The target is a DUF4332 domain-containing protein.

Target sequence: MTYPLSQIDGLGPLAAAKLKAQGIRTTETLLERAGTYKGRKELATTTGLCEKQILVWANIADCMRIKGMGRARAELIRAAGVATVREFALRNPTRLAQAMAEANAKRKLVRVLPSEKSVGQLIERAKKLPLKISY

Starting minibinder sequence: GEEEVRERIERLKEHVNDGDAEMISIVAHYEGDVLLEEVKRGNYSPELKEEILNLLREALRKVESDFAKDSLERVIRELE

All structures and binding effects described here are computed, and none has been measured.

The first design changes V27S, Y30E and E31D in the binder's second helix, and it is a poorer predicted binder than the start. The model cannot place either sequence reliably on the target, so there are no contacts to compare. Trading two largely nonpolar side chains for polar ones may remove useful surface, but the three effects cannot be separated. The start remains the current lead.

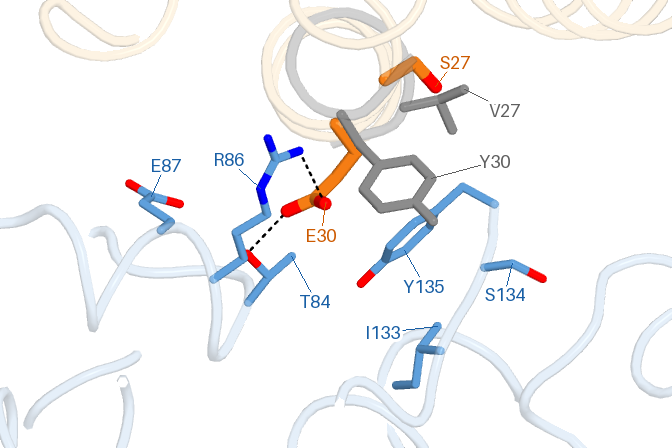
Y30E and V27S, with old side chains in gray, new ones in orange and target residues, including R86, E87 and Y135, in blue. Throughout, dashed lines are the polar contacts of just the one model drawn; some don't hold up in repeat predictions, and the text doesn't count them.

F67K, in the binder's fourth helix, is computed to be unfavorable. A flexible, positively charged side chain replaces an aromatic ring, and the binding position stays uncertain, leaving no contacts to explain the result.

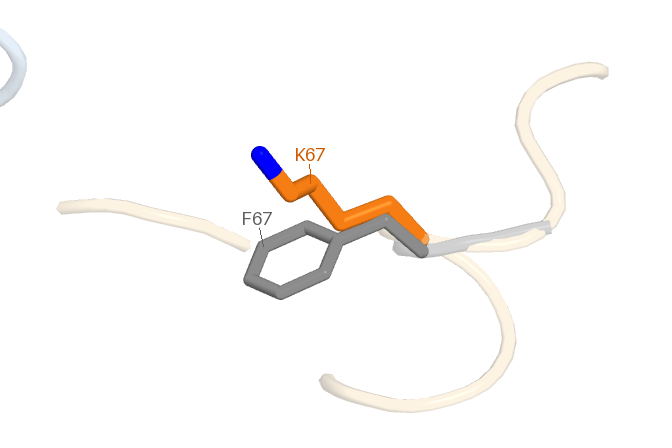
F67K, with the old binder laid onto the new pose and no target residue close enough to be drawn.

With F67E, the binder is also predicted to bind more weakly than the start. Again no dependable complex emerges. Since both charges fare poorly here, the likelier problem is the loss of the hydrophobic ring.

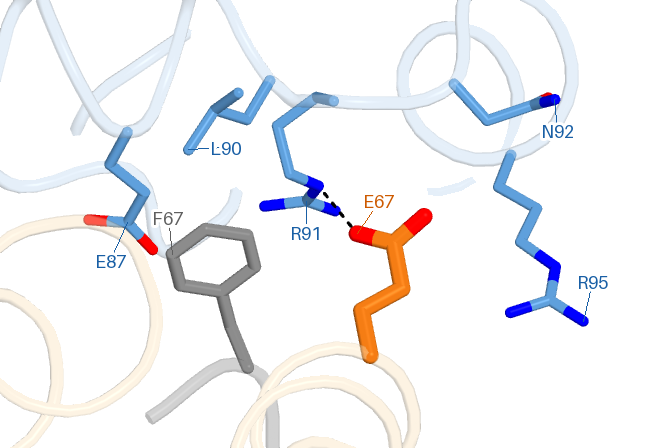
F67E beside target residues E87, L90 and R91.

H15Y, in the first helix, gives a better predicted binder. The model now settles on a definite complex, in which the binder's Y15 rests against the target's Y37 and Y135 and hydrogen-bonds to its R40. Tyrosine offers more nonpolar surface than histidine while keeping a polar tip, which plausibly suits this mix of aromatic and charged neighbors. This design becomes the current lead.

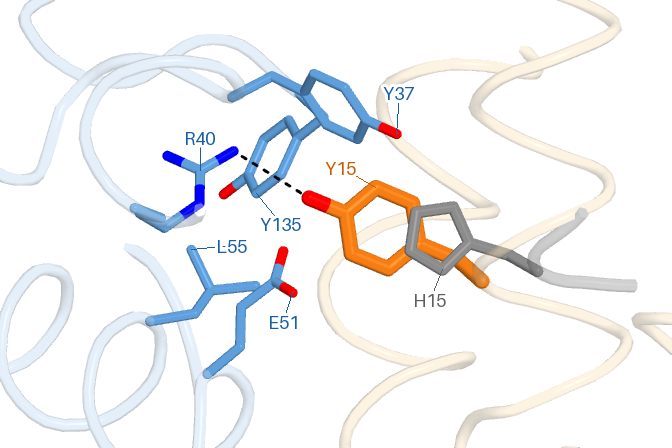
H15Y among target residues Y37, R40, E51 and Y135.

The next design combines E14Q, D20E and I26L, and it is less likely to bind, by the model. In the current lead, the binder's E14 hydrogen-bonds to the target's Y37 and forms a salt bridge with its K41, though it also lies near the like-charged target E51. Binder D20, in a loop, pairs with target K52, and binder I26 sits against target L55, A83, T84 and Y135. After the changes the complex is no longer well defined, and any of the three could be responsible.

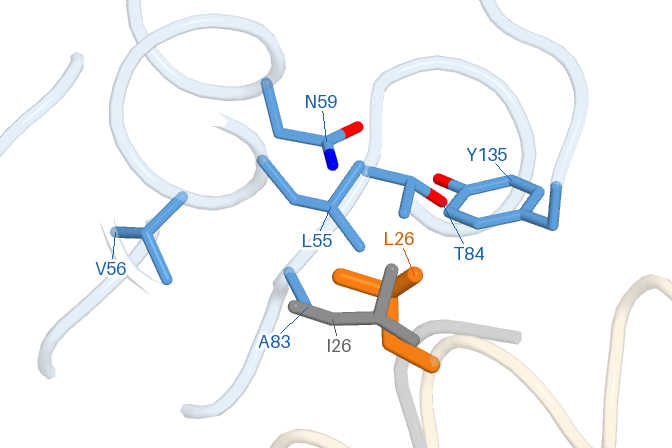
I26L, one of this design's changes, near target residues L55, A83, T84 and Y135.

D18E leaves predicted binding about the same. Neither acid at this first-helix position holds a consistent contact with the target, so the extra methylene probably has little to affect. The current lead keeps D18.

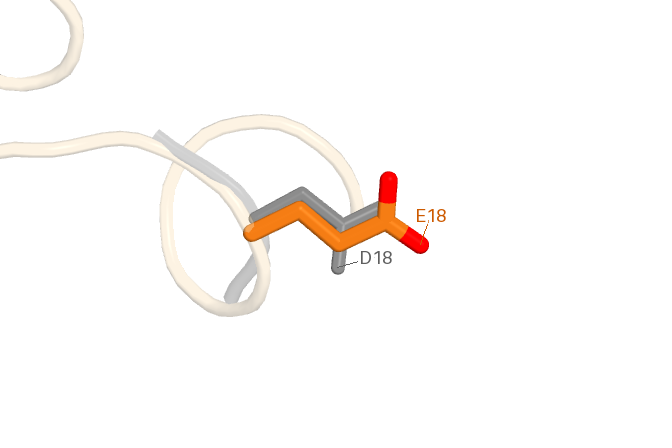
D18E, with no target residue near enough to be drawn.

Y15I is computed to be roughly neutral. Isoleucine gives up the tyrosine's contacts with target Y37, R40 and Y135 and makes no lasting ones of its own. Meanwhile, binder D18 gains a salt bridge with target K52, and binder E14 loses both its attraction to target K41 and its proximity to target E51. These shifts may offset one another. The tyrosine's particular contacts thus seem dispensable, and its advantage over histidine may owe something to greater hydrophobicity. Y15 stays.

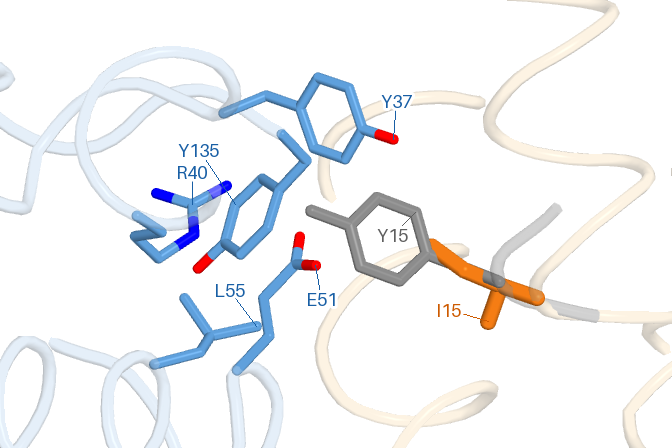
Y15I with target residues Y37, R40 and Y135.

Making R11E, I26M and D33L together gives a much poorer predicted binder. In the current lead, the binder's R11 lies against the target's Y37 and Y135 and hydrogen-bonds to the Y135 backbone, while binder D33 forms a salt bridge with target R86. Glutamate cannot donate that hydrogen bond, leucine cannot form the salt bridge, and methionine reshapes the nonpolar contact at position 26. The model loses track of the complex, with no way to apportion the blame.

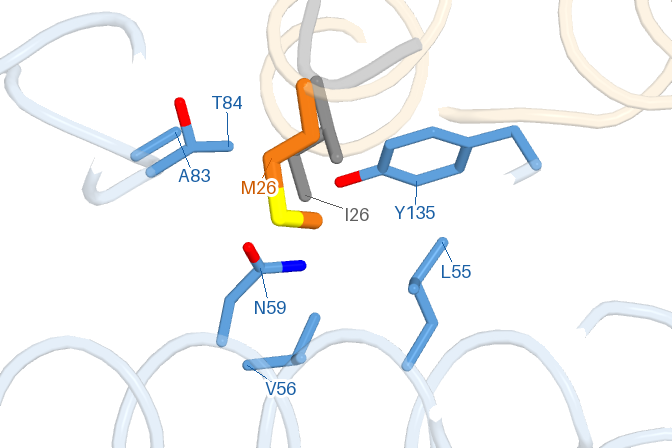
I26M, one of this design's changes, near target residues L55, A83, T84 and Y135.

I26L on its own is computed to be unfavorable. Where the binder's isoleucine fitted against target L55, A83, T84 and Y135, leucine yields no reliable placement at all. The two are equal in size but branch at different carbons, which suggests that this patch is sensitive to shape. This change may also be enough to account for the earlier result with E14Q and D20E.

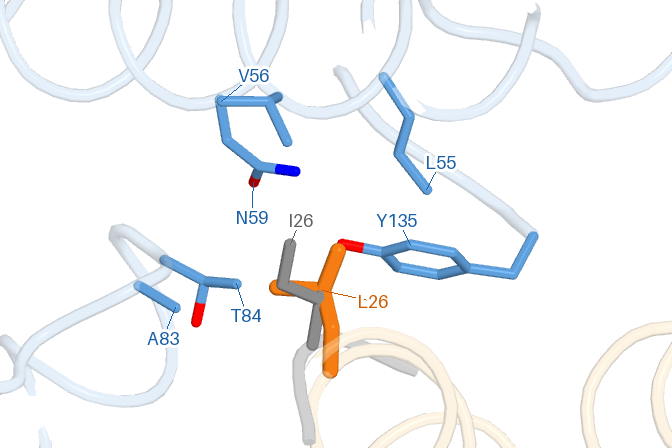
I26L beside target residues L55, V56, A83 and T84.

A design with R11Q, D33E and F67Y is predicted to bind far more weakly. The changes look mild, yet each alters a contact: binder R11 with target Y37 and Y135, binder D33 with target R86, and binder F67 with target E87, L90 and R91. Glutamine is shorter than arginine and uncharged, glutamate moves the acid outward, and tyrosine adds a hydroxyl to the ring. The complex becomes uncertain, and no single change can be identified as the cause.

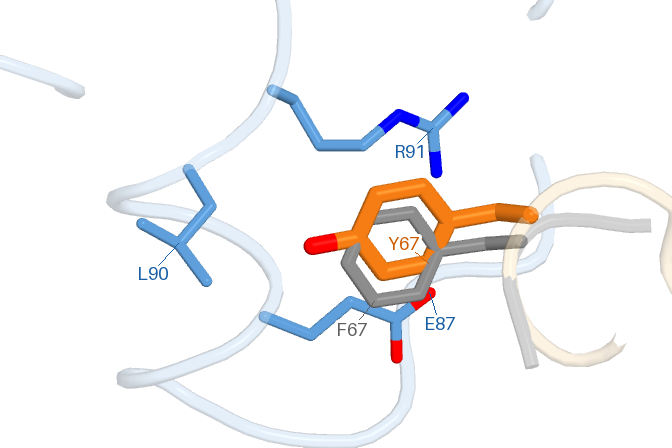
F67Y, one of this design's changes, with target residues E87, L90 and R91.

M23I, in the second helix, makes the binder more likely to bind, by the model. Methionine touched the target's K52 and L55, whereas isoleucine touches only K52, and binder Y15 gains a hydrogen bond to target E51. A compact, less flexible side chain may sit well against the nonpolar stem of the lysine and let the neighboring helix settle. The current lead now carries H15Y and M23I.

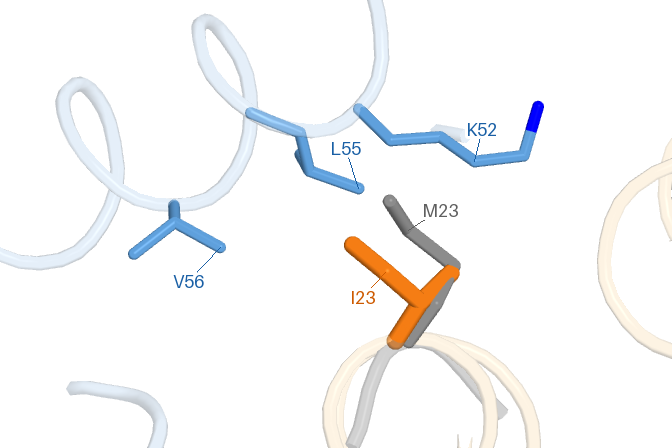
M23I next to target residues K52, L55 and V56.

E31K is a poorer predicted binder than the current lead. Lysine lies against the target's Y135 just as glutamate did, but binder R11 loses both its packing and its backbone hydrogen bond with that tyrosine. One possible reading is that a positive charge here pushes the arginine out of place.

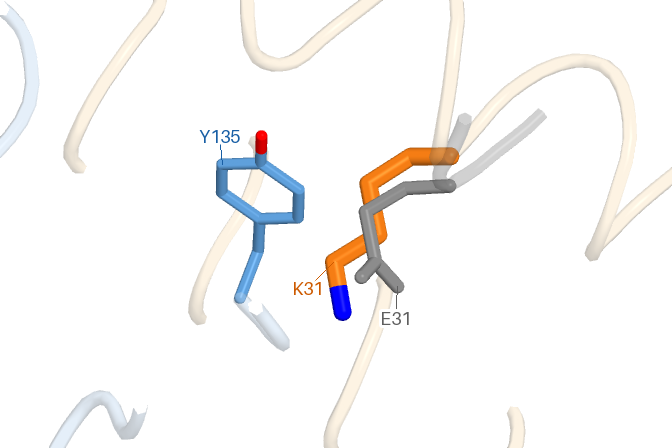
E31K beside target residue Y135.

D18N makes no appreciable difference to predicted binding. In the current lead, the binder's D18 forms a salt bridge with the target's K52, and the neutral asparagine lets go of it. Binder Y15 also exchanges its hydrogen bond to target E51 for contact with target Y135. The salt bridge appears to be worth little, as is common for charge pairs exposed to water, and D18 is kept.

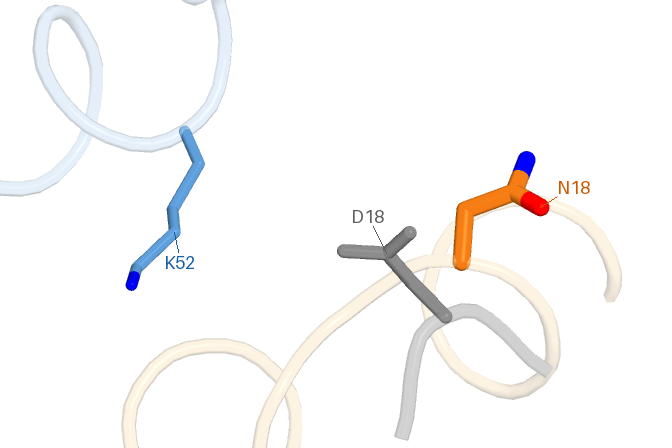
D18N near target residue K52.

With I23P, the design is predicted to bind more weakly. Proline still touches the target's K52, and binder D20 and I26 even gain contacts with target K52 and N59, respectively, but binder Y15 comes away from target Y37. Proline has no backbone NH and restricts the chain's geometry, so it may distort the second helix enough to shift the interface.

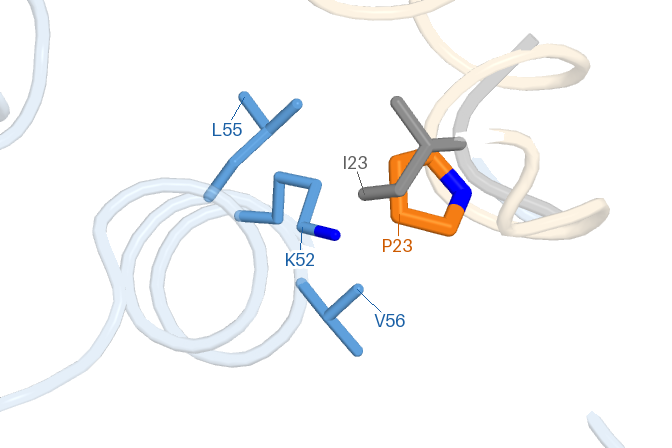
I23P with target residues K52, L55 and V56.

S25A is computed to have essentially no effect. The binder's serine, in the second helix, only grazes the target's A83, and alanine has no persistent contact. The hydroxyl seems to contribute little, and the current lead is unchanged.

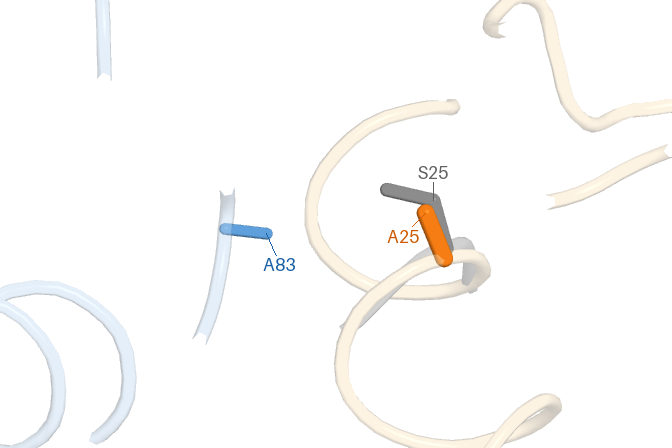
S25A near target residue A83.

R11F makes the design much less likely to bind, by the model. The binder's arginine lay against target Y37 and Y135 and donated a hydrogen bond to the Y135 backbone, and with phenylalanine the model finds no trustworthy complex. A ring might seem a natural partner for two tyrosines, but it lacks arginine's reach, charge and hydrogen-bond donors. Some combination of these probably matters, in keeping with the designs that contained R11E and R11Q.

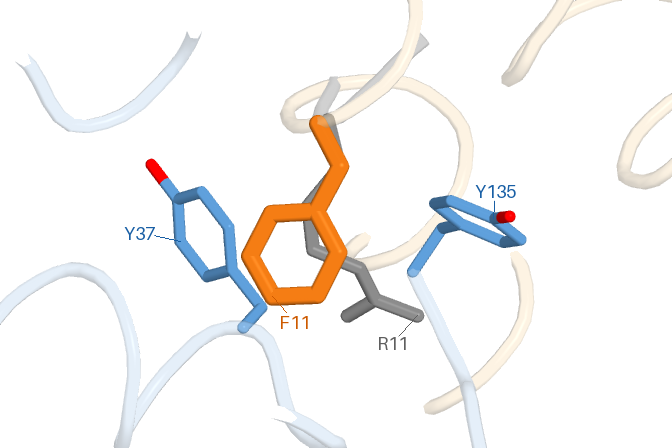
R11F with target residues Y37 and Y135.

E31L is computed to be strongly favorable. Glutamate touched the target's Y135, while leucine makes no steady contact in this design. The gains appear elsewhere, as binder R8, L12 and Y15 all close in on Y135, although binder E14 loses its bonds to target Y37 and K41 and moves away from target E51. Given the result with lysine, removing charge from position 31 may help the target's terminal tyrosine nestle against the binder. E31L joins H15Y and M23I in the current lead.

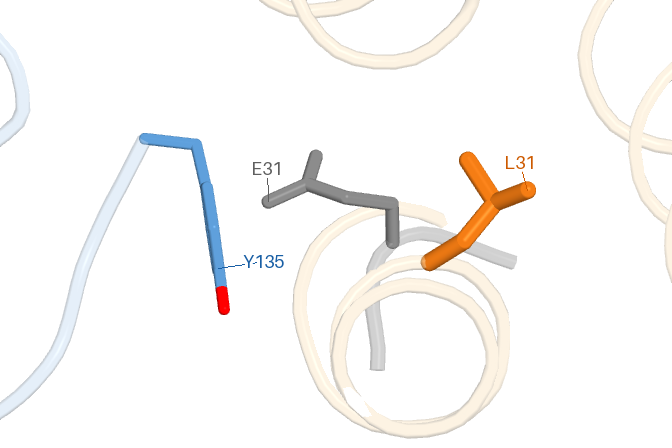
E31L near target residue Y135.

I26W produces a far poorer predicted binder. Tryptophan keeps the isoleucine's contacts with target L55, V56, N59, A83 and T84 and adds a hydrogen bond to the A83 backbone. Binder Y30 and F67 gain contacts with target S134 and R91, respectively, while binder R8 leaves target Y135. These contacts do not explain so large a drop. The bulky ring may strain the fit, consistent with the sensitivity to shape that leucine suggested.

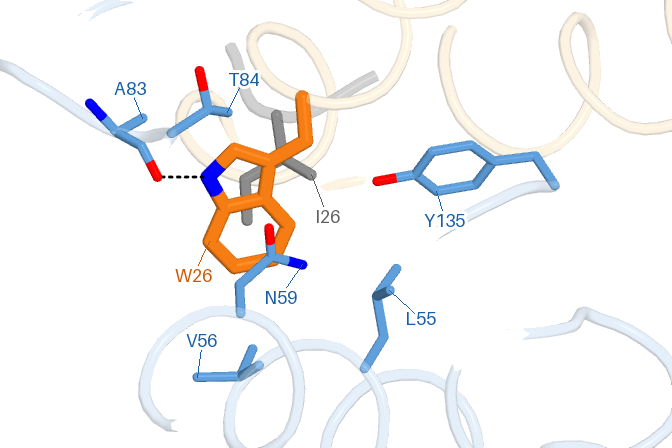
I26W among target residues L55, V56, N59, A83 and T84.

E22Y, H29W and Y30R, all in the second helix, together give a design predicted to bind more tightly. At binder position 22, a salt bridge with target R78 becomes a hydrogen bond, and the tyrosine covers target A83 as well as V56. Binder W29 gives up the histidine's hydrogen bond to target E87 but spreads across target R86, E87 and L90. Binder R30 retains contact with target Y135 and also meets target R86, despite their like charges. In the first helix, binder E14 regains target Y37 and K41, while binder R8, L12 and Y15 leave target Y135. The broader aromatic surfaces may outweigh these costs, but the gain belongs to the three changes as a group, and all are kept.

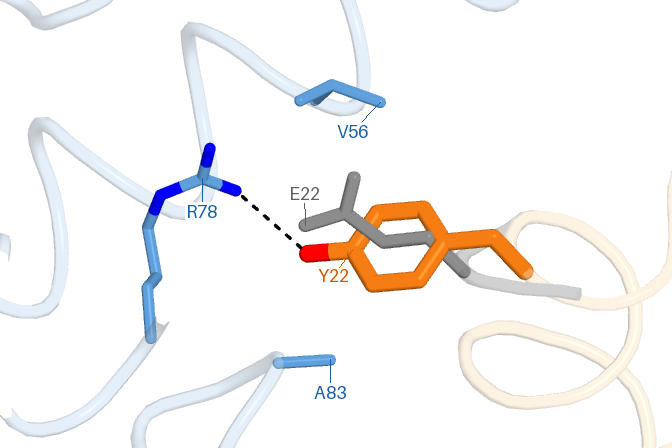
E22Y, one of this design's changes, with target residues V56, R78 and A83.

This design is the best overall. It carries H15Y, E22Y, M23I, H29W, Y30R and E31L, has a confidently modelled interface, and is a far better predicted binder than the start.

Final sequence: GEEEVRERIERLKEYVNDGDAYIISIVAWRLGDVLLEEVKRGNYSPELKEEILNLLREALRKVESDFAKDSLERVIRELE

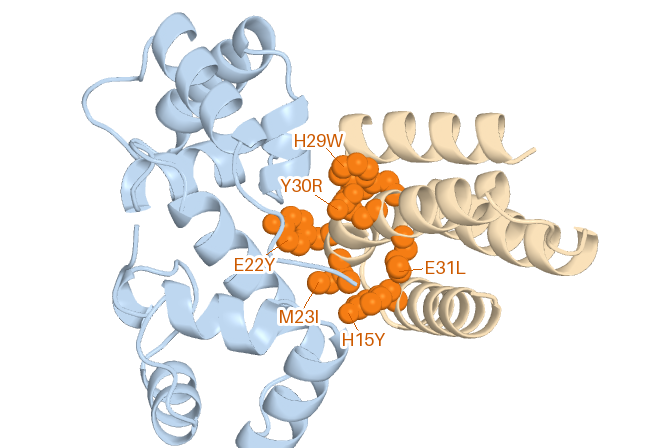
The final complex, with the target in pale blue, the binder in pale orange and side chains that differ from the start as orange spheres.

For this target, the predictions favor a binder that surrounds the target's Y135 while covering the neighboring helices. In the best design, binder R11, I26, V27, R30 and L31 all touch that tyrosine. Position 11 favors arginine, which also reaches target Y37 and bonds to the Y135 backbone, and position 31 favors leucine over a charged side chain. Position 26 favors the compact, branched isoleucine against target A83 and T84. Tyrosine at binder position 15 meets target Y37, R40, E51 and K52, though isoleucine does about as well, and isoleucine at position 23 suits target K52.

Aromatic side chains carry much of the remaining modelled interface, with binder Y22 at target V56, R78 and A83, binder W29 at target R86, E87 and L90, and binder F67 at target E87, L90 and R91. Support for Y22, W29 and R30 is only collective. Binder positions 18 and 25 tolerate the conservative changes tried, and the salt bridges from binder E14 and D18 seem expendable. The predictions argue against replacing R11, putting leucine or tryptophan at 26, proline at 23, lysine at 31, or either charge at 67.